# Binder recognition of a Johnsonvirus tail assembly chaperone

The target is the tail assembly chaperone from Johnsonvirus.

Target sequence: MSEQAAKTNYFLVTGKVIFTVNILPVPENPQIEEIELNSLVNQNASVLSRKSISNAQLALQQHFAKRVGDDAPVSINDVVITNIVSLGLMTEEEFNDADDLAHLEKEPAKPNLSVVQNEPTEPTE

Starting minibinder sequence: GYAVNRILEDEDGIINILMRWYVPEDISDEDLEQVYDLHDREVRFWRDRGFEVDGTLEIRYVN

Computed backbone of the complex, before any changes:
């Protein structure tokens, strides 16, 4: 039988992508741009390793690529992580707060939500 | 000149960096060196972070 869905540790990563525009001739004082982003990553271990940090940098770059377009004429100079927040161990369904089955299924009950919890992209204030 | 720069992680976890530059036929050696340096820097950036990286740089000469 399908056992419970696997749980992994989720983290909210906040950081900056530092980039320049690819243009010739290269300016003597190239305009360095930065954009603040966050991204969500997960892993099996609850402890962050050096590889975990590299993966977080890649996740920020992937978010950047979606924001500016995959073919944007930019080069990344650096990806700087400013914060990583552990969100806890959970299944992907729990993380997404998804209620996609069945049909319709009433939501079982409101577990504890009057704030936008676990919504990766719905910052509400 | 301008470039299309695409960075993709494939199913094997390899970072693929494709850079294609459209450069004038009379591009200086110095500017051309900068193009190669930009590509090399991106490749090195991710390799230094432990990823396997496959880089491709293509130069197209245009008027």
């Amino acid at each position: 039988m399908s056992e419970q869905a696997a749980k992994t540790n989720y983290f909210l990563v906040t950081g900056k992508v530092i980039f320049t525009v690819n243009i010739l001739p290269v300016p003597e004082n190239p305009q360095i741009e930065e954009i603040e982003l966050n991204s969500l990553v997960n892993q099996n271990a609850s402890v962050l390793s050096r590889k975990s940090i590299s993966n977080a940098q890649l996740a920020l770059q992937q978010h950047f690529a979606k924001r500016v377009g995959d073919d944007a004429p930019v080069s990344i100079n650096d990806v700087v992580i400013t914060n990583i927040v552990s969100l806890g161990l959970m299944t992907e369904e729990e993380f997404n707060d998804a209620d996609d089955l069945a049909h319709l299924e009433k939501e079982p009950a409101k577990p504890n939500l009057s704030v936008v919890q676990n919504e990766p992209t719905e910052p509400t204030e | 000149g301008y470039a299309v720069n695409r960075i993709l992680e494939d199913e094997d976890g390899i970072i693929n960096i494709l850079m294609r530059w459209y450069v004038p036929e009379d591009i200086s050696d110095e500017d051309l060196e900068q193009v190669y340096d930009l590509h090399d820097r991106e490749v090195r950036f991710w390799r230094d972070r432990g990823f396997e990286v496959d880089g491709t740089l293509e130069i197209r000469y245009v008027n």

Nothing here rests on measurement: every structure and every effect on binding is a prediction.

## The second strand and the helix face

The first mutant combines W21N and I27L. In the starting design, W21 on the binder's second strand lies against target loop residues N22, I23 and L24, while binder loop residue I27 only grazes L24. The mutant is predicted to bind more weakly and is set aside. Its position on the target is uncertain. Losing the broad indole surface is the likelier cause, although neither substitution is tested alone.

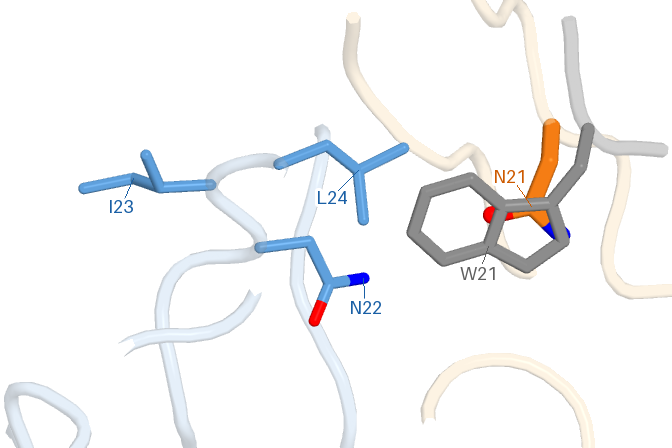
W21N beside target N22, I23 and L24, with the old side chain in gray, the new one in orange and target residues in blue. Each close-up shows one of several predicted models, with close polar atoms joined by dashes; the text follows the consensus of the predictions, so the two can differ.

Next come N5L and V35I. N5, on the binder's first strand, hydrogen-bonds to the backbone of target V74, and V35, on its helix, rests on target L24. Computed binding is essentially unchanged, so the starting design remains the incumbent, the best so far. Binder L5 merely brushes target D70, A72, V74 and S75, while I35 keeps the contact with target L24. The hydrogen bond at position 5 appears dispensable here.

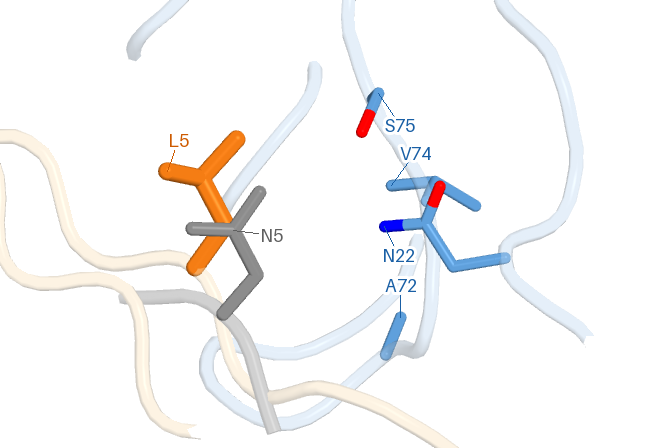
N5L among target N22, A72, V74 and S75.

V35I is then paired with F45Y. Binder V35 meets target L24, and F45, farther along the helix, covers target strand residues D78 and V79. Predicted binding holds level, and neither substitution is kept. Binder I35 still meets L24. Y45 stays against target D78 and hydrogen-bonds to it and to the V79 backbone, bonds that may only repay the cost of taking polar groups out of water.

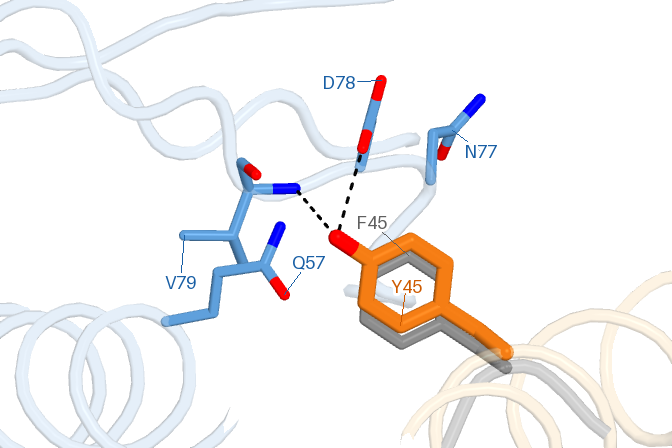
F45Y with target Q57, N77, D78 and V79.

F45N replaces the same ring over target D78 and V79 with a small amide. Computed binding goes down sharply, and no reliable bound arrangement emerges. Asparagine probably offers too little surface to cover this part of the target strand.

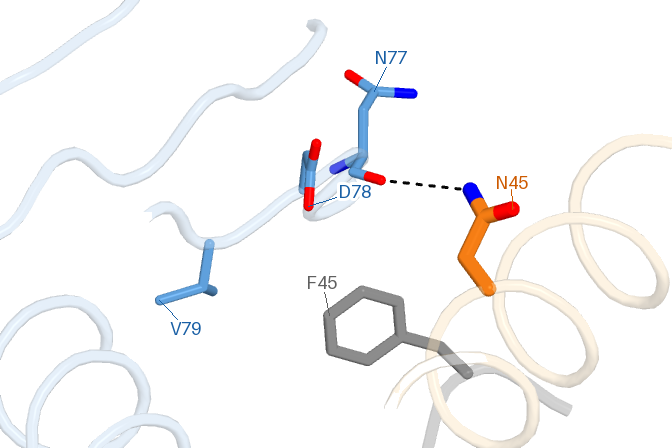
F45N next to target N77, D78 and V79.

One helical turn earlier, E42L removes a binder glutamate that leans on target S75 and hydrogen-bonds to the backbone of I76. This mutant is expected to be a much weaker binder. It cannot be placed on the target with confidence, but a plausible reason is that leucine has no side-chain oxygen to accept a hydrogen bond from the target backbone.

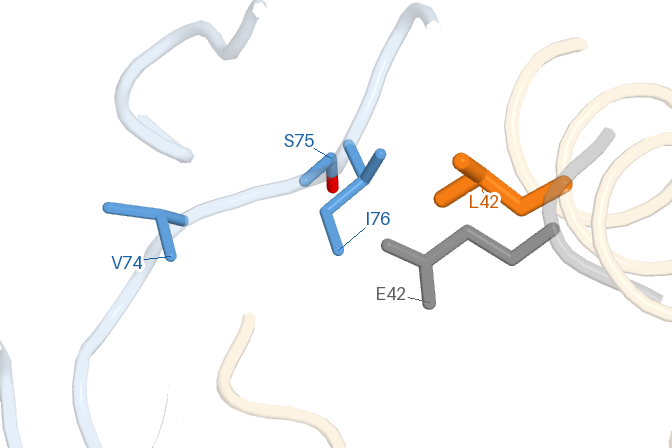
E42L laid onto the earlier design's pose, with target V74, S75 and I76.

## The strands against the target's loops

A3G removes a methyl group from the binder's first strand, where alanine sits against target N22. The mutant is predicted to bind far more tightly and becomes the incumbent. Binder G3 now hydrogen-bonds through its backbone to N22, including a direct backbone-to-backbone link. Glycine usually favors strands less than alanine does, but here its small size or flexibility probably lets the main chains approach and pair.

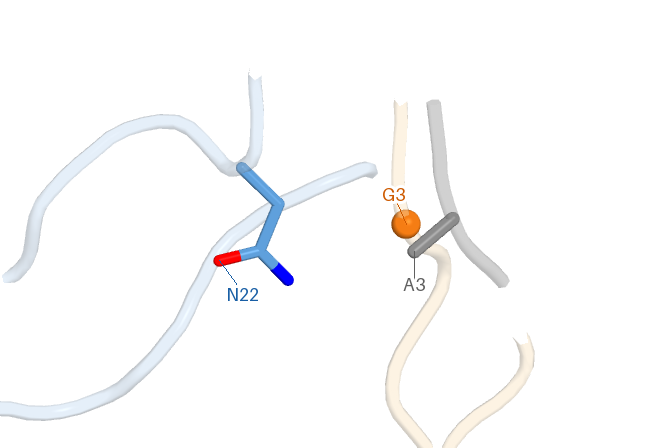
A3G beside target N22.

With G3 carried forward, N5T exchanges the binder amide that bonds to the target V74 backbone for a branched alcohol. Computed binding goes down. T5 makes only glancing contact with target N22, D70 and V74, although binder Y2 gains contact with target P73. Threonine may be too short either to keep the hydrogen bond or to make up for it by packing.

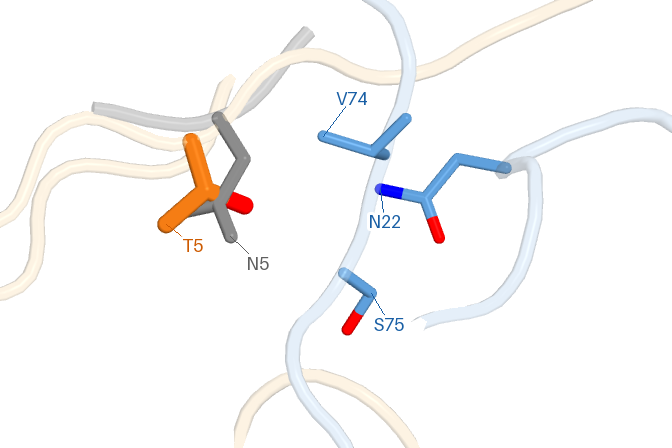
N5T near target N22, V74 and S75.

W21L and Y22F alter neighbors on the binder's second strand. W21 spans target N22, I23 and L24, whereas Y22 has no consistent partner on the target. Much weaker binding is predicted, with no dependable model of the complex. Alongside the earlier asparagine mutant, this suggests that the loop needs a broad ring rather than just a nonpolar group, though Y22F may contribute.

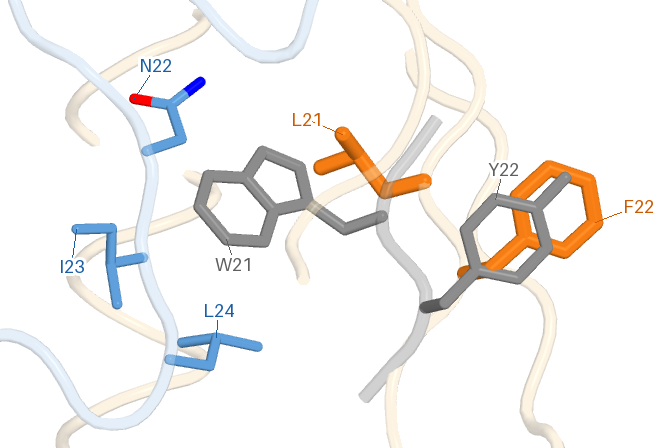
W21L and Y22F with target N22, I23 and L24.

N5L returns, now alone on the G3 incumbent, again removing the side-chain bond to the target V74 backbone. The mutant is expected to bind about as well and is not adopted. Binder L5 nestles against target V74 and I76 and pairs its backbone with that of A72, while binder E42 adds packing against I76. Nonpolar contact seems to offset the lost polar one.

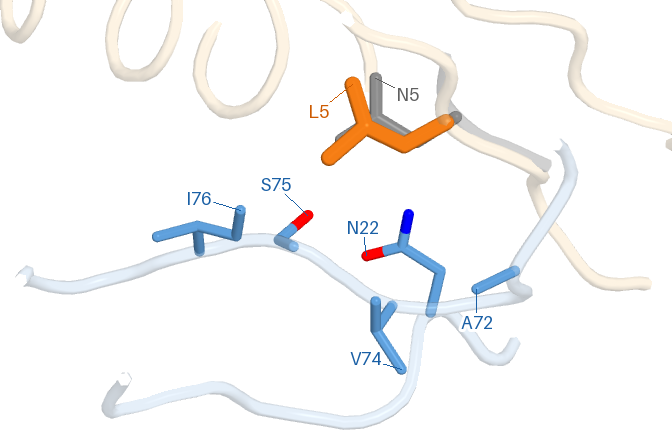
N5L with target N22, A72, V74, S75 and I76.

## Side chains facing the target's strand and helix

F45L puts an aliphatic side chain in place of the binder ring that covers target D78 and V79. Computed binding goes down steeply. L45 retains D78 but loses V79, and new contacts from binder R49 to target Q57, D78 and V79, including a salt bridge to D78, do not compensate. With tyrosine tolerated but neither leucine nor asparagine, the position appears to need an aromatic ring's reach and flat face.

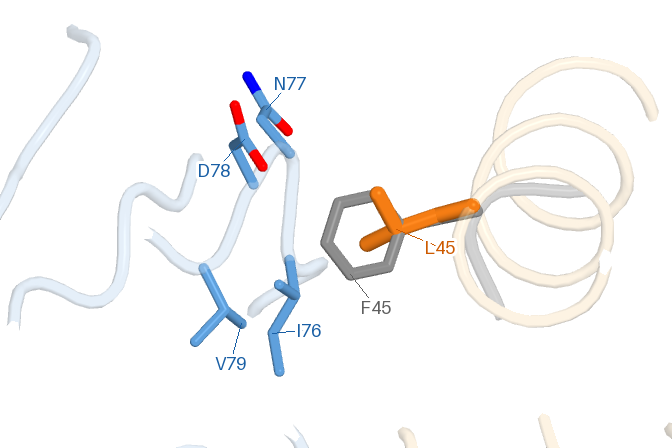
F45L against target I76, N77, D78 and V79.

E42D shortens by one methylene the binder side chain that hydrogen-bonds to the target I76 backbone. The result is predicted to bind far more weakly. Binder D42 only skims target S75, the hydrogen bond is gone, and binder W46 loses contact with target V79. Since the charge is preserved, the carboxylate probably needs glutamate's length to reach its partner.

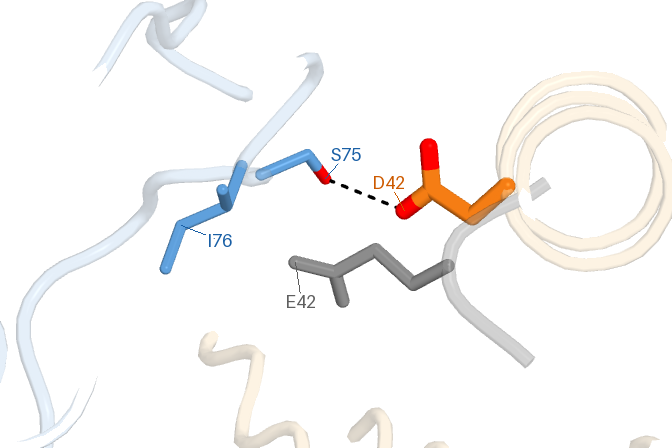
E42D beside target S75 and I76.

I7G strips away a side chain of the binder's first strand that rests on Q61 in the target helix. A much weaker binder is expected. G7 scarcely reaches Q61, binder G3 loses its hydrogen bonds to target N22, and binder W21 parts from target I23. Isoleucine favors strand geometry as well as packing, so its removal may loosen the whole strand.

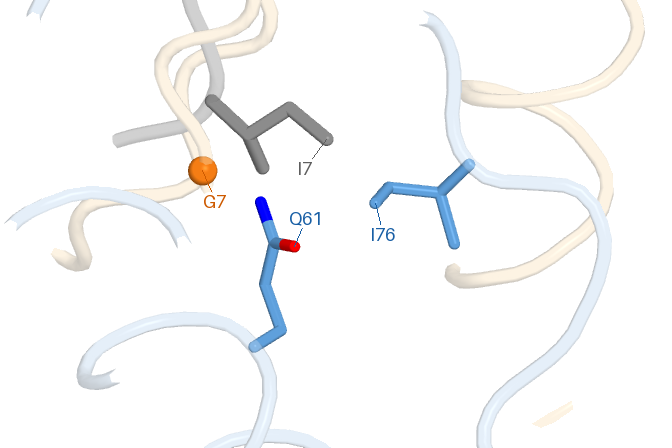
I7G with target Q61 and I76.

## The margins of the interface

L38I moves a side-chain branch point on the binder helix, where leucine makes only faint contact with target N22. Computed binding goes up, and the new incumbent carries both A3G and L38I. Binder I38 lightly touches target N22 and S75. Such slight contacts do not explain the gain.

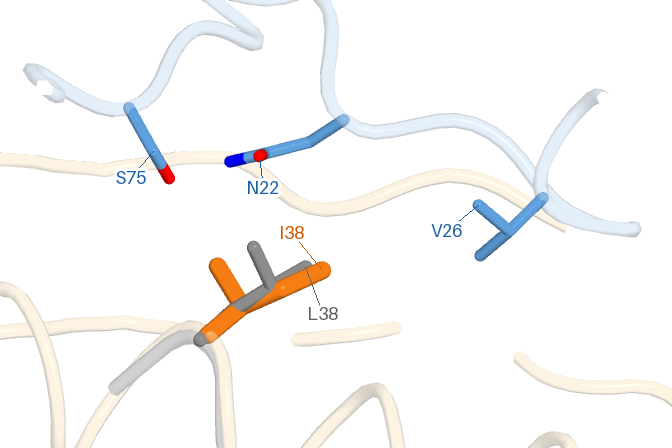
L38I near target N22, V26 and S75.

I15Q and R49L both face the target helix. Binder I15 lies on target L58, while binder R49 hydrogen-bonds to target Q57 and, through its backbone, to S54. The pair is predicted to bind more weakly. Q15 has no lasting target contact, and L49 keeps the backbone bond but merely rests against Q57. Binder E9 and I14 pick up contacts with target Q62 and L58, respectively. Either the lost nonpolar contact or the lost hydrogen bond could account for the decline.

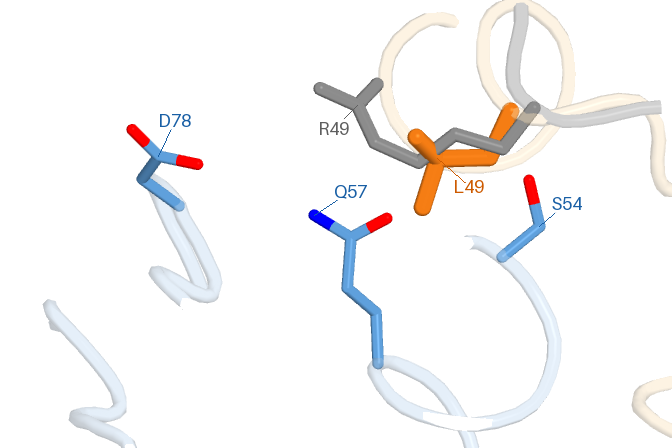
R49L with target S54, Q57 and D78.

G50E adds an acidic side chain to a binder loop position just within reach of target K51. Computed binding hardly moves, and the incumbent stays. E50 hydrogen-bonds to K51 through its backbone, and binder R49 settles against target S54. No salt bridge to the lysine appears, which may be why the added charge brings nothing.

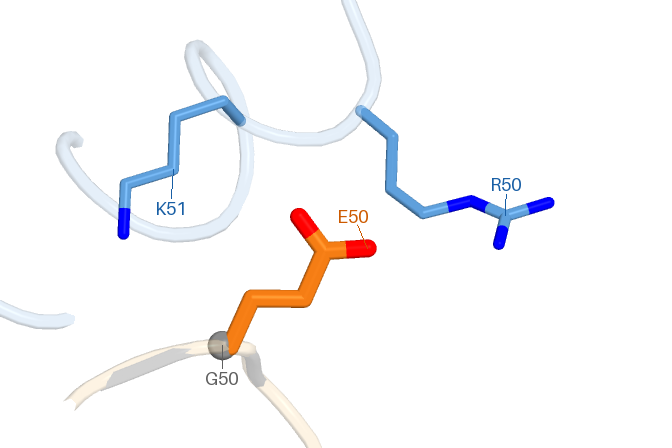
Binder G50E beside target R50 and K51.

V4A and E9Q both fall on the binder's first strand. V4 contacts target D71, and E9 grazes target Q62. This mutant is expected to be a stronger binder, so both substitutions join the incumbent. A4 retains the D71 contact, and Q9 brushes target L58 and Q62. Removing a negative charge might suit this acidic target, but the contacts change too little to explain the gain, and neither substitution can be credited alone.

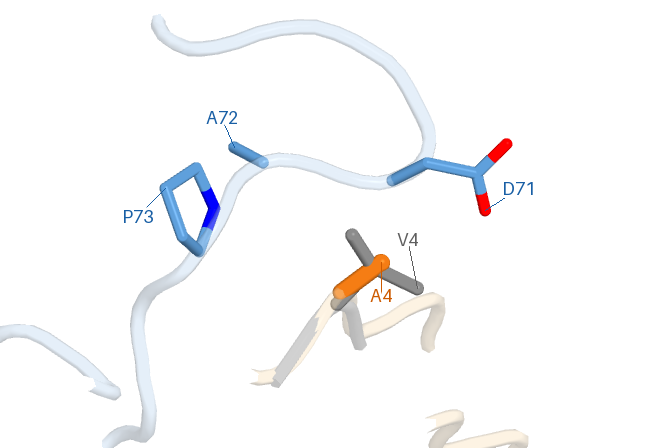
V4A next to target D71, A72 and P73.

## Aromatic and polar contacts across the interface

W21N is now combined with E42T. In the incumbent, W21 covers target N22, I23 and L24, while E42 touches target S75 and bonds to the I76 backbone. Computed binding goes down heavily, and the bound geometry is left unresolved. The substitutions probably weaken separate parts of the interface at once, in keeping with earlier mutants at both positions, although their shares are unknown.

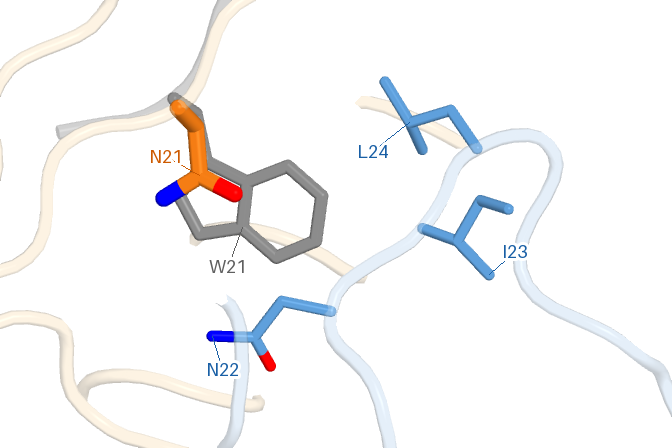
W21N laid onto the earlier design's pose, with target N22, I23 and L24.

N5Y introduces a large ring where the binder asparagine bonds to the target V74 backbone and pairs its own backbone with target D71 and A72. The mutant is predicted to bind much more weakly. Yet Y5 keeps the pairing, lies against V74 and hydrogen-bonds to target Q61, while binder R6 gains a salt bridge to target D70 and binder R41 a hydrogen bond to target S75. These contacts do not account for the loss, though the ring may strain a site that accommodates leucine.

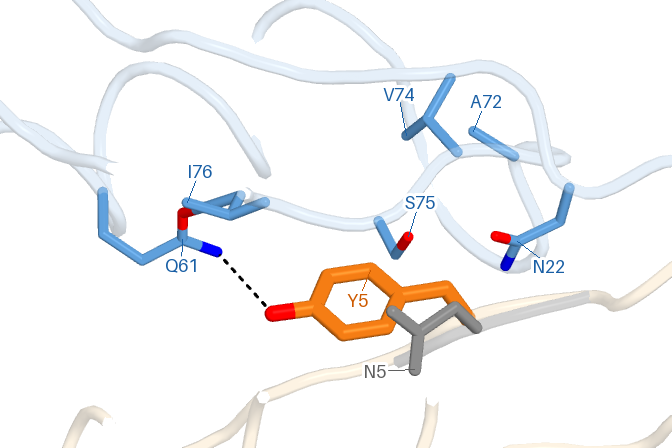
N5Y among target N22, Q61, A72, V74, S75 and I76.

F45N and W46T replace adjacent rings on the binder helix. F45 covers target D78 and V79, and W46 bridges from V79 to target helix residues Q57, L58 and Q61. The expected result is a far weaker binder. N45 hydrogen-bonds to the target N77 backbone, but T46 finds no stable partner. Binder I7, I15 and D31 also lose contact with target Q61, L58 and P25, respectively, despite some new contacts from binder I7 and R49. Together the rings probably seat the binder across the target's strand and helix.

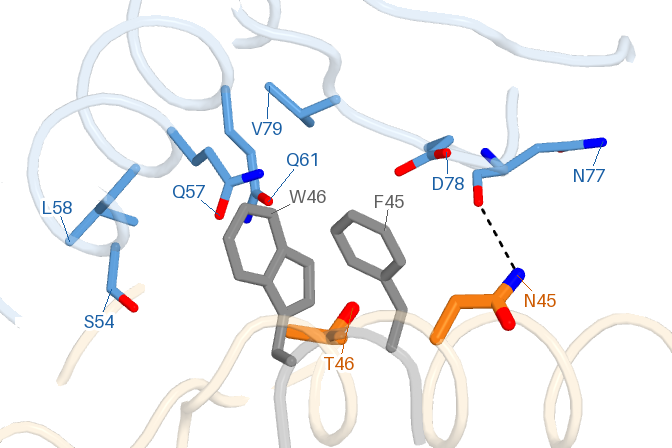
W46T and F45N with target S54, Q57, L58, Q61, N77, D78 and V79.

## The interface as a whole

The best design overall carries A3G, V4A, E9Q and L38I. It is predicted to bind far more tightly than the starting design, with a confidently modelled interface.

Final sequence: GYGANRILQDEDGIINILMRWYVPEDISDEDLEQVYDIHDREVRFWRDRGFEVDGTLEIRYVN

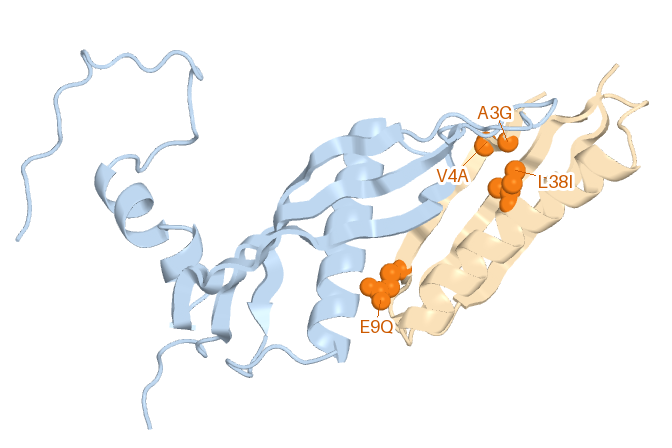
The final complex, with the target in pale blue, the binder in pale orange and side chains that differ from the start as orange spheres.

The predictions favor a binder whose N-terminal backbone pairs with the target's loops: binder G1 with L24, G3 with N22, and N5 with D71 and A72. Glycine is strongly preferred to alanine at position 3, but not to isoleucine at position 7, which packs against target Q61. Position 5 accepts asparagine or leucine, while threonine and especially tyrosine are disfavored. Binder I38 and the pair A4 and Q9 are favored for less clear reasons.

On the binder helix, the predictions call for glutamate at 42 to reach the target I76 backbone and an aromatic ring at 45 over target D78 and V79. They also support keeping W21 on target N22 to L24, W46 between the target's helix and strand, nonpolar I15 on target L58 and hydrogen-bonding R49 at target Q57, although that evidence comes only from paired substitutions. The changes to avoid are those that shorten these side chains or remove their rings, even when charge or nonpolar character is preserved and new contacts appear elsewhere.